# Side-chain replacements in a minibinder against a Bradyrhizobium sensor histidine kinase

The target was a sensor histidine kinase from Bradyrhizobium.

Target sequence: MSDDVGTVALDQYLVELCREITAASSSADQAWTIAVDADPLVIRTDLAVPLGLIVNELVTNAIQHSQPSSRGGRVQIALKTAPDRFSISVSDEGNGTPLHADTQPSGIGARMIDAFARQIDATITNGRSSAGYSVRVTVPRCADRALRT

Starting binder sequence: MEFEAEVSPDGKALIVRDVDSDEGKRMVIDVSLDGFKIRFINLSPEEREEVLRHFAENPEDGDSLFRMIMYLRSFLRFEASQ

Modelled complex:
């Protein structure tokens, strides 16, 4: 049943992706921590890959623009599921410099995020709270069907 | 030139287009565990050179494209390990 469709355990994939980003980002006298709080979710590969590209770019840009001078920082990734949608949020939760609107990607990075979001019918929203700044990517569960047209 | 990208449904190719270009003109980067290879679709040799020059002259765009390629290789490694 699952063998005839490429699928990905997105929660497990997000953990691995963040492990790789942390390793790449902590090599310059700065310690970066990326915490993942992910609901279990299995989705089609053709959703997971563009979604991961979006997350990878959002996290990398946040790190590049939010780095404290000597301490590194913290990013939190949350995957939340609902019957008709799921979302991934990227936030600076807690002690580091907040994610700022001016850390947005530019050039091909920004257009890439927009194009990948269109490819999977995702909506990207920004939020600000007393705890910090976040970016949320929301995907309708019916997006698997749209990619088949 | 302003480029955008999408990924193929199987996650193995990155499709890069100038947002202002005509239908069907694109650069396709096929990604595998062994590396990647670039194909040009519906671009004349002159247009191919222009695309390559853009990325040579705009290192931030080149860096973003490279990160996408490396991400796709990382995804292929993850999927193979499941």
């Amino acid at each position: 049943m699952s063998d005839d469709v490429g699928t990905v355990a997105l929660d497990q994939y997000l953990v691995e992706l963040c492990r790789e980003i942390t390793a790449a980002s902590s090599s310059a006298d700065q310690a970066w921590t990326i915490a993942v709080d992910a609901d279990p979710l299995v989705i089609r590969t053709d959703l997971a890959v563009p979604l991961g590209l979006i997350v990878n770019e959002l996290v990398t840009n946040a790190i590049q623009h939010s780095q404290p001078s000597s301490r590194g920082g913290r990013v939190q990734i949350a995957l939340k599921t609902a019957p008709d949608r799921f979302s991934i949020s990227v936030s600076d939760e807690g002690n580091g410099t907040p994610l700022h609107a001016d850390t947005q990607p530019s050039g091909i990075g920004a257009r890439m995020i927009d194009a990948f979001a269109r490819q999977i019918d995702a909506t990207i929203t920004n939020g600000r709270s007393s705890a910090g700044y976040s970016v949320r990517v929301t995907v309708p569960r019916c997006a698997d069907r749209a990619l088949r047209t | 030139m302003e480029f955008e990208a999408e990924v193929s449904p199987d996650g193995k190719a990155l499709i890069v287009r100038d947002v202002d270009s005509d239908e069907g003109k694109r650069m396709v980067i096929d990604v595998s565990l062994d590396g990647f290879k670039i194909r040009f679709i519906n671009l004349s040799p002159e247009e191919r050179e222009e695309v390559l020059r853009h990325f040579a002259e705009n290192p931030e765009d080149g860096d973003s494209l490279f990160r996408m390629i490396m991400y796709l290789r990382s995804f292929l490694r993850f999927e193979a390990s499941q």

All structures and outcomes here came from prediction, not from measurement in an assay.

## 1. R39K and F78L

With R39K and F78L made together, predicted binding fell sharply. The binder's Arg39, in strand 4, had made no lasting contact, whereas its Phe78, in helix 2, had rested against target Gln12, Tyr13 and Glu16. The mutant could not be placed reliably on the target. Losing the aromatic ring was the likelier cause, though neither replacement was tested alone. The starting design remained the running best.

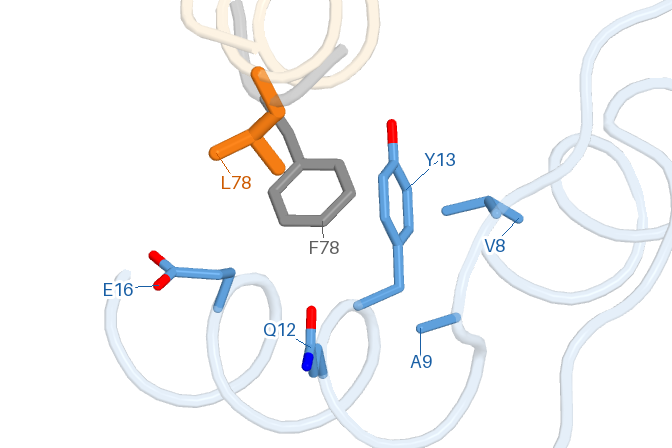
F78L near target Gln12, Tyr13 and Glu16, with the old side chain in gray, the new one in orange and target residues in blue. The close-ups each come from a single predicted structure, whose polar contacts are dashed; some don't hold up in repeat predictions, and the text doesn't count them.

## 2. Y71F and F78Y

The mutant carrying Y71F and F78Y was predicted to be a large improvement. In the binder's helix 2, Tyr71 had hydrogen-bonded to target Tyr13 and the backbone of Val49. Phe71 gave up both bonds and the Val49 contact, but still lay against target Tyr13, Leu17, Gly52, Leu53 and Asn56. The binder's new Tyr78 kept target Tyr13 and Glu16 and let go of Gln12.

The largely nonpolar pocket around position 71 may have suited a ring without a hydroxyl, although this pair could not apportion the credit. Both replacements were carried forward in the new running best.

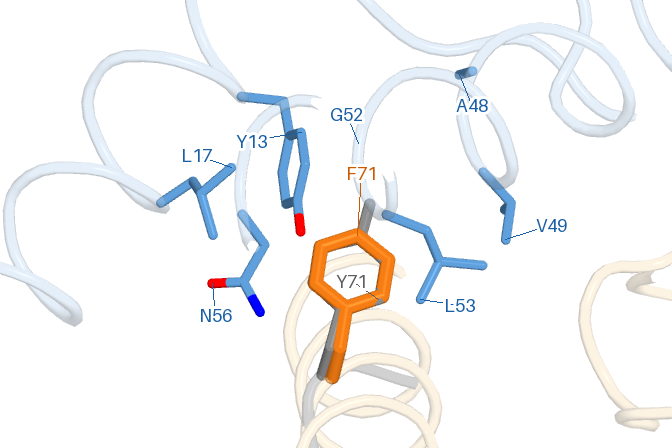
Y71F among target Tyr13, Leu17, Val49, Gly52, Leu53 and Asn56.

## 3. L72F

With L72F applied, expected binding was greatly reduced. The binder's Leu72, in helix 2, had only grazed target Val49 and Leu53, while phenylalanine pressed against Val49. That contact did not account for the loss; the larger ring may have crowded its neighbors. Leucine was retained.

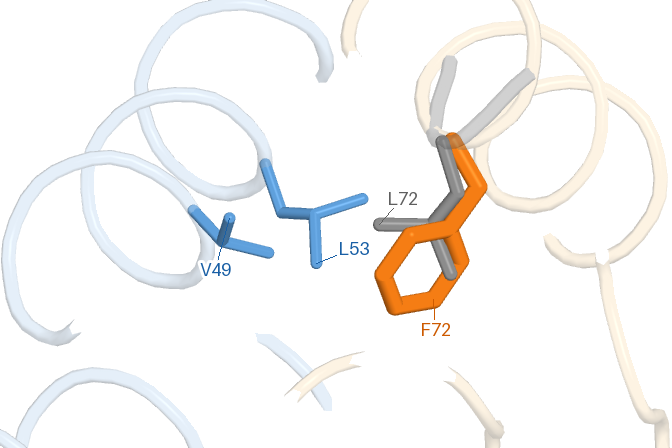
L72F beside target Val49 and Leu53.

## 4. E6R

The binder was next modified by E6R, and its computed affinity held about steady. Both side chains at this strand 1 position merely brushed target Phe116 and Gln119, so the charge reversal probably had little to act on. The binder's Ala5 gained contact with target Phe116 without evident benefit, and the running best was unchanged.

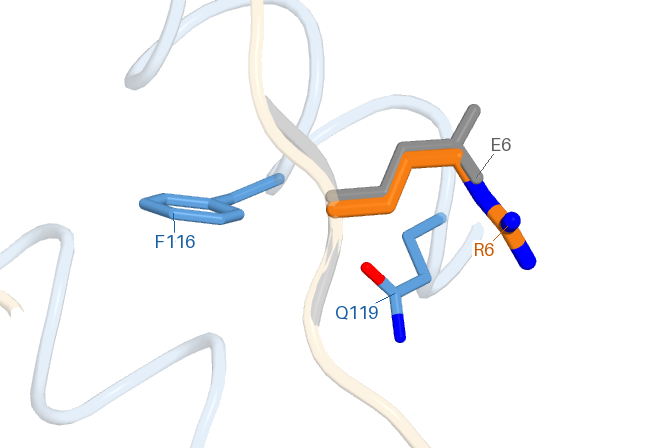
E6R near target Phe116 and Gln119.

## 5. S64R and F75I

The form bearing S64R and F75I, both in helix 2, was predicted to grip the target far less tightly. The binder's Ser64 had lightly touched target Glu57, Ile108 and Gly109, and its Phe75 had covered target Val8, Tyr13, Thr45 and Val49. No dependable arrangement emerged for the mutant. Arginine may have been too long for its site, or isoleucine too small to replace the ring. Neither was kept.

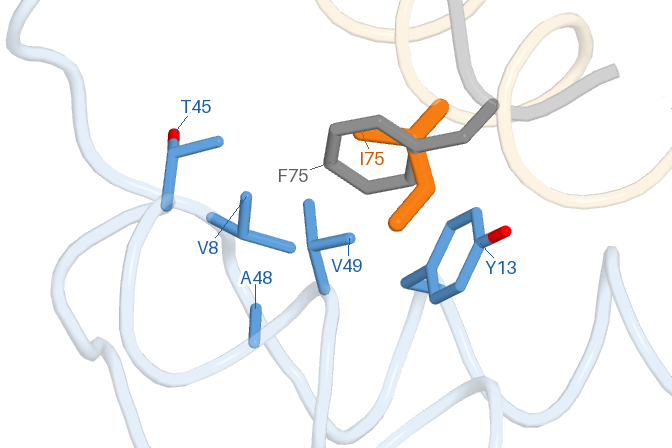
F75I beside target Val8, Tyr13, Thr45 and Val49.

## 6. F3W and Q82S

When F3W and Q82S were introduced, predicted binding stayed about level. In the binder's strand 1, Trp3 leaned on target Ile108 as Phe3 had, but lacked its backbone hydrogen bond to target Arg111. At the binder's C-terminus, serine lost the faint contact of Gln82 with target Gln12. Either ring seemed able to cover Ile108, and the running best stood.

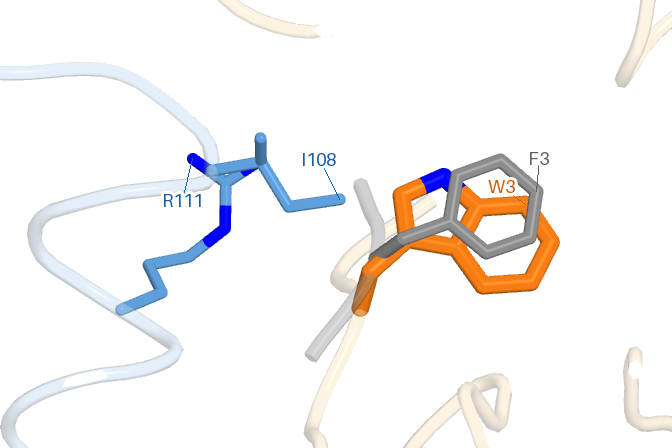
F3W next to target Ile108 and Arg111.

## 7. V7Y

The prediction for V7Y was strongly unfavorable. The binder's Val7, in strand 1, had nestled among target Val49, Pro50, Leu53 and Phe116, with a backbone hydrogen bond to Gln119. With tyrosine, no trustworthy complex was obtained. A hollow that fitted a small branched side chain probably could not take a phenolic ring, and valine stayed.

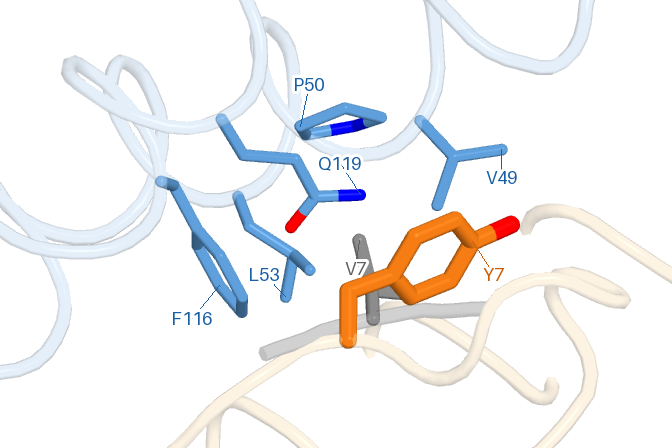
V7Y among target Val49, Pro50, Leu53, Phe116 and Gln119.

## 8. P9H and A80H

With P9H and A80H in place, modelled binding was essentially maintained. The binder's Pro9, in a loop, had skimmed target Asp46; histidine did the same and also brushed target Leu147. Binder position 80, in helix 2, made no persistent contact before or after. Both sites appeared peripheral, and neither replacement was adopted.

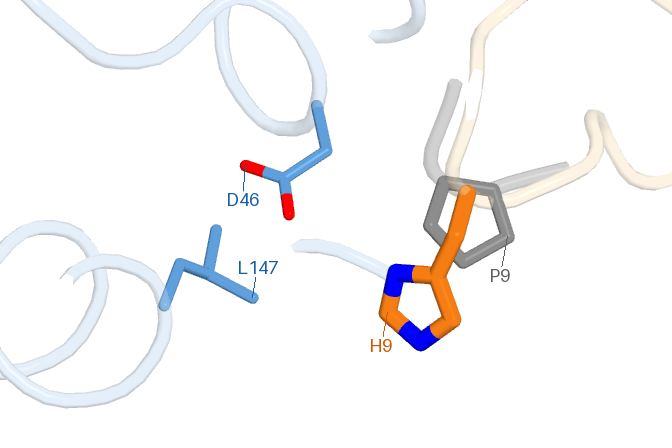
P9H near target Asp46 and Leu147.

## 9. S74Y

S74Y lowered the binder's predicted affinity. Its Ser74, in helix 2, had hydrogen-bonded to target Glu20, whereas tyrosine lay against target Leu17 and Glu20 without that bond. Covering a carboxylate while removing its polar partner was plausibly costly, despite the added packing. Serine was retained.

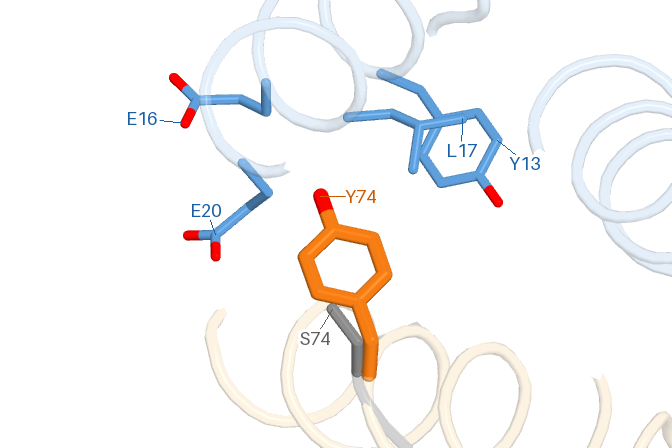
S74Y beside target Leu17 and Glu20.

## 10. D10N

The D10N form was expected to hold the target about as tightly as the running best. Neither aspartate nor asparagine at this binder loop position engaged the target consistently, which probably explained why removing the charge mattered little. The replacement was not kept.

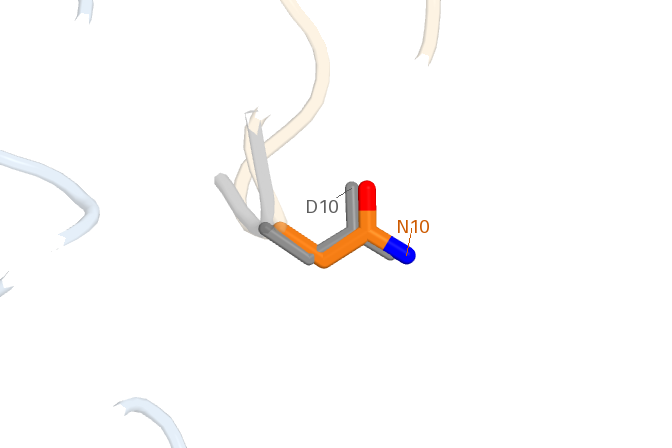
D10N, with no target residue close enough to be drawn.

## 11. P9R and R67Y

When P9R and R67Y were combined, predicted binding went down. Arginine at binder loop position 9 lost proline's slight contact with target Asp46. In helix 2, the binder's Arg67 had formed a salt bridge with target Glu57; Tyr67 gave this up, kept the packing on target Thr60 and made a backbone hydrogen bond with target Asn56.

Elsewhere, binder Glu2, Ala5 and Phe71 gained contacts with target Arg111, Ile108 and Val49, respectively, while binder Tyr78 and Glu79 lost theirs with target Glu16 and Thr45. The broken salt bridge was a plausible cause, but was not isolated. The running best stood.

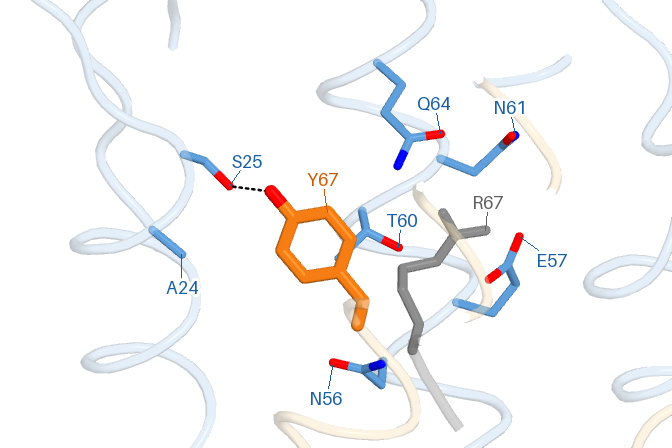
R67Y near target Asn56, Glu57 and Thr60.

## 12. A80M

A80M was computed to be inconsequential. The binder's Ala80, in helix 2, had no lasting target contact, and the longer methionine only just reached target Met1. So glancing a touch presumably buried little surface, and alanine stayed.

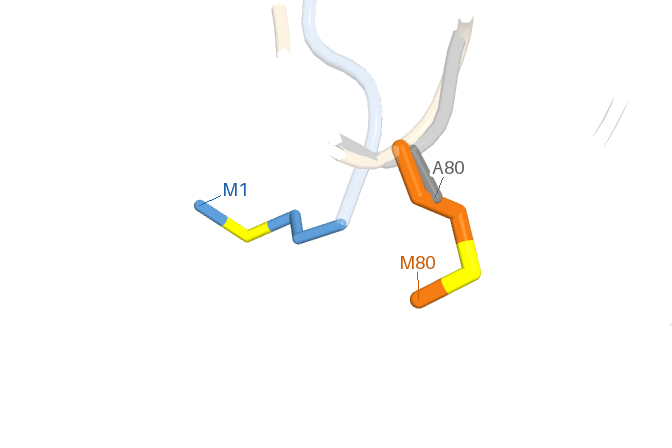
A80M near target Met1.

## 13. E4T

With E4T applied, predicted binding was enhanced. The binder's Glu4, in strand 1, had formed a salt bridge with target Arg118; threonine instead hydrogen-bonded to the backbone of target Arg111. Threonine favors strand conformations, and its short polar side chain may have served better than a flexible charge pair. This mutant became the running best.

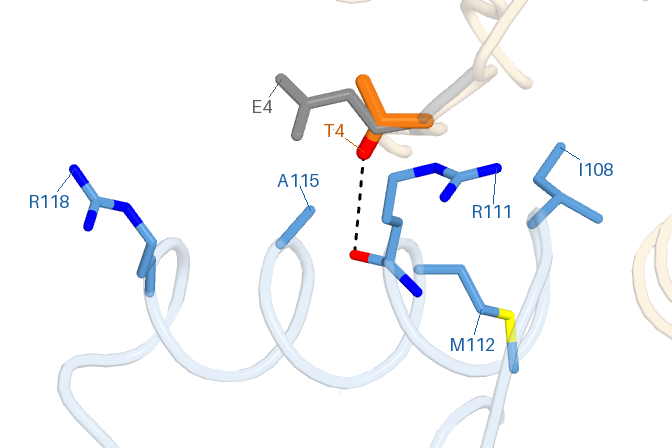
E4T beside target Arg111, Ala115 and Arg118.

## 14. S64I

The binder was then altered by S64I, and its computed affinity rose. In the running best, Ser64 of helix 2 had hydrogen-bonded to target Glu57; isoleucine settled against target Ile108 and Gly109 instead. Binder Ala5 and Leu14 gained contact with target Phe116, and binder Met68 with target Glu57. Binder Val7 lost target Phe116, and binder Asp61 lost its hydrogen bond to the backbone of target Ile108.

Covering this nonpolar patch apparently outweighed the lost bonds. S64I was carried forward in the new running best.

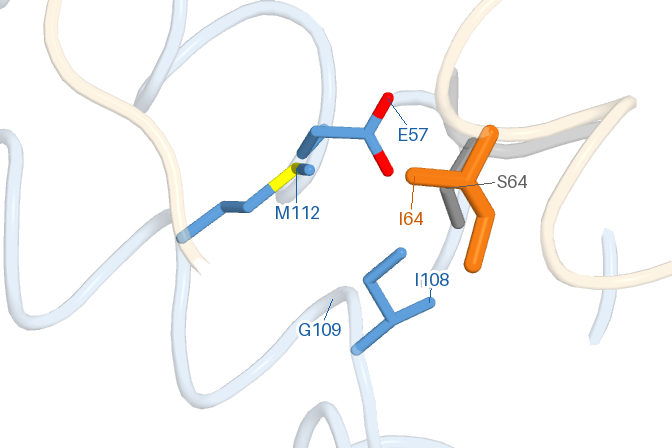
S64I among target Glu57, Ile108, Gly109 and Met112.

## 15. F71K

The F71K form was predicted to grip the target less tightly. Lysine in the binder's helix 2 kept contact with target Leu17, Leu53 and Asn56 and formed a salt bridge with Glu20, but lost the ring's contacts with Tyr13 and Gly52. The binder's Ser74 no longer bonded to target Glu20, and its Val7 and Met68 left target Leu53, though Val7 regained target Phe116. The charge pair seemingly could not repay the poorer filling of the pocket, so phenylalanine stayed.

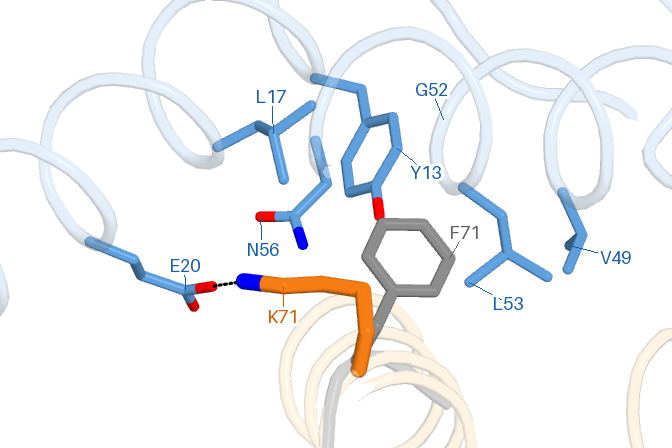
F71K among target Tyr13, Leu17, Glu20, Leu53 and Asn56.

## 16. P9L

Making P9L left predicted binding about where it was. Leucine in this binder loop only grazed target Asp46, as proline had, again suggesting a position at the margin of the interface. The running best was unchanged.

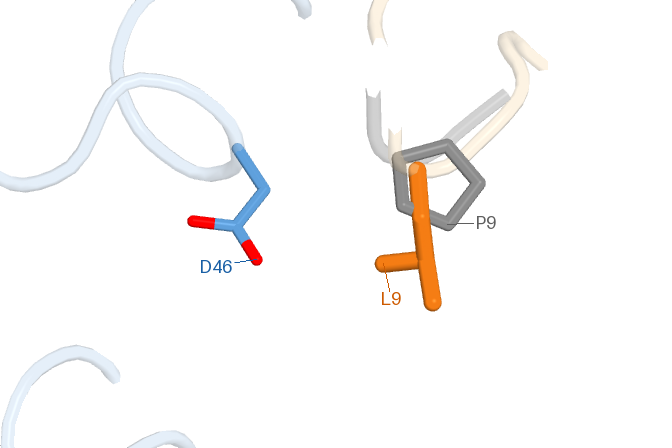
P9L near target Asp46.

## 17. F71Y

F71Y, which restored the binder's original helix 2 residue, was predicted to be detrimental. Tyrosine touched the same target residues as phenylalanine and recovered the hydrogen bonds to target Tyr13 and the Val49 backbone. Those bonds may not have repaid the cost of stripping water from the hydroxyl and fitting it into the pocket.

This single replacement suggested that Y71F had contributed to the gain in mutant 2, while leaving the share of F78Y unknown. Phenylalanine was retained.

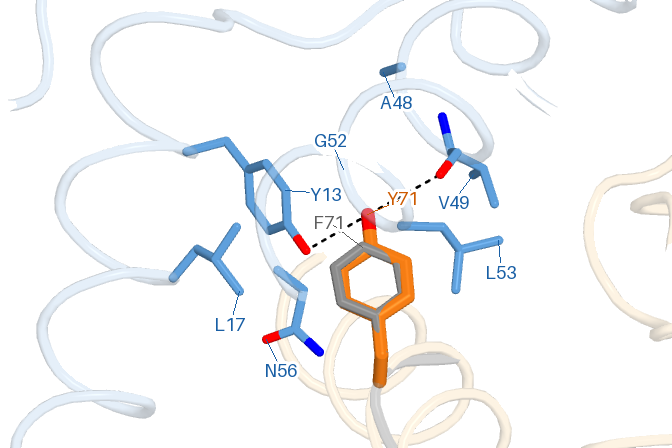
F71Y among target Tyr13, Leu17, Val49, Gly52, Leu53 and Asn56.

## 18. R77M

With R77M applied, expected binding was roughly maintained. Although binder position 77 lay on helix 2 near target Glu20, neither side chain made a sustained contact, so its charge appeared unimportant. The replacement was not adopted.

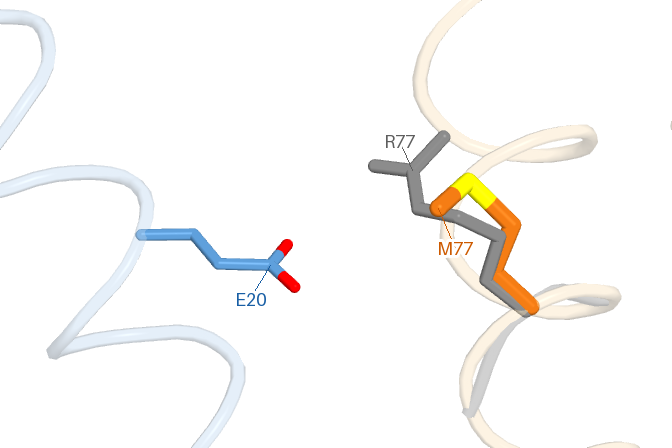
R77M near target Glu20.

## 19. D61L and S74L

D61L and S74L were introduced together in helix 2, and the binder's predicted affinity fell. Its Leu61 rested on target Ile108 as Asp61 had, while its Leu74 exchanged serine's hydrogen bond to target Glu20 for packing on Leu17 and Glu20. Binder Glu2 gained a salt bridge with target Arg111, but binder Phe3 lost target Ile108 and Arg111, and binder Ile64 lost target Gly109.

The resemblance to S74Y pointed to the missing Glu20 bond, though D61L could not be excluded. Neither replacement was kept.

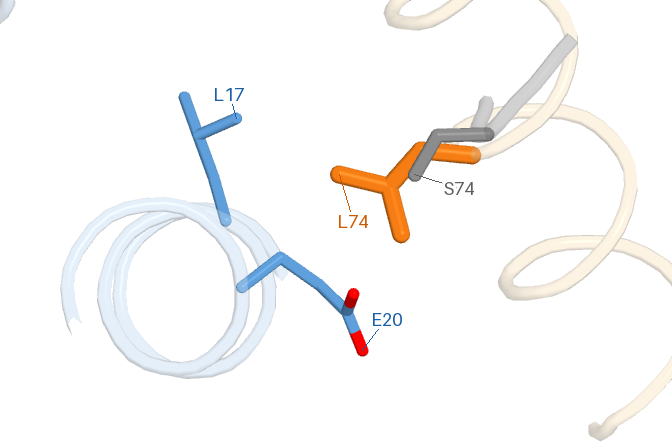
S74L beside target Leu17 and Glu20.

## The final design and what the target favored

The best design overall was mutant 14, which carried E4T, S64I, Y71F and F78Y. It had a confidently modelled interface and was predicted to bind far better than the starting design.

Final binder sequence: MEFTAEVSPDGKALIVRDVDSDEGKRMVIDVSLDGFKIRFINLSPEEREEVLRHFAENPEDGDILFRMIMFLRSFLRYEASQ

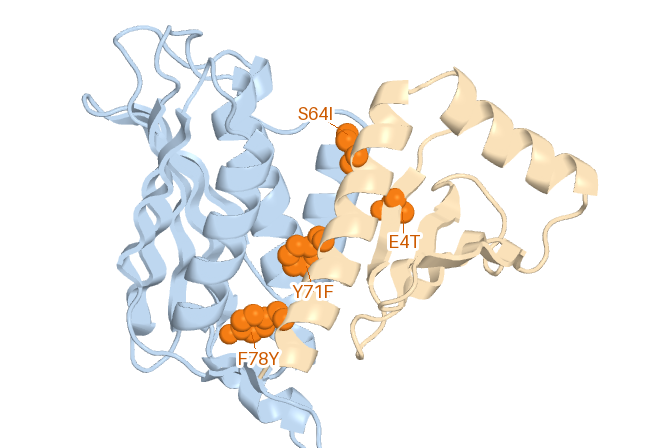
The final complex, with the target in pale blue, the binder in pale orange and side chains that differ from the start as orange spheres.

The binder met a mostly helical target surface with helix 2 and strand 1. On helix 2, the predictions favored phenylalanine at position 71, against target Tyr13, Leu17 and Leu53, and isoleucine at 64, against target Ile108 and Gly109. Binder Met68, never varied, lay between them on target Leu53, Met112 and Phe116. Aromatic rings at binder positions 75 and 78, flanking target Tyr13, seemed worth preserving, though that evidence came only from paired replacements.

On strand 1, the predictions favored a compact valine at position 7 and threonine at 4, although the threonine's hydrogen bond was not a steady feature of the final model. Either aromatic ring tried at position 3 could cover target Ile108. Polar partners appeared useful for the target's acidic residues: binder Ser74 for Glu20 and, less certainly, binder Arg67 for Glu57. Replacements at binder positions 6, 9, 10, 77, 80 and 82 offered no evident gain.

The predictions argued against large rings at binder positions 7 and 72, a hydroxyl or positive charge at 71, and bulky side chains at 74. Overall, they favored nonpolar side chains sized to the target's hollows, with polar groups left to meet its glutamates.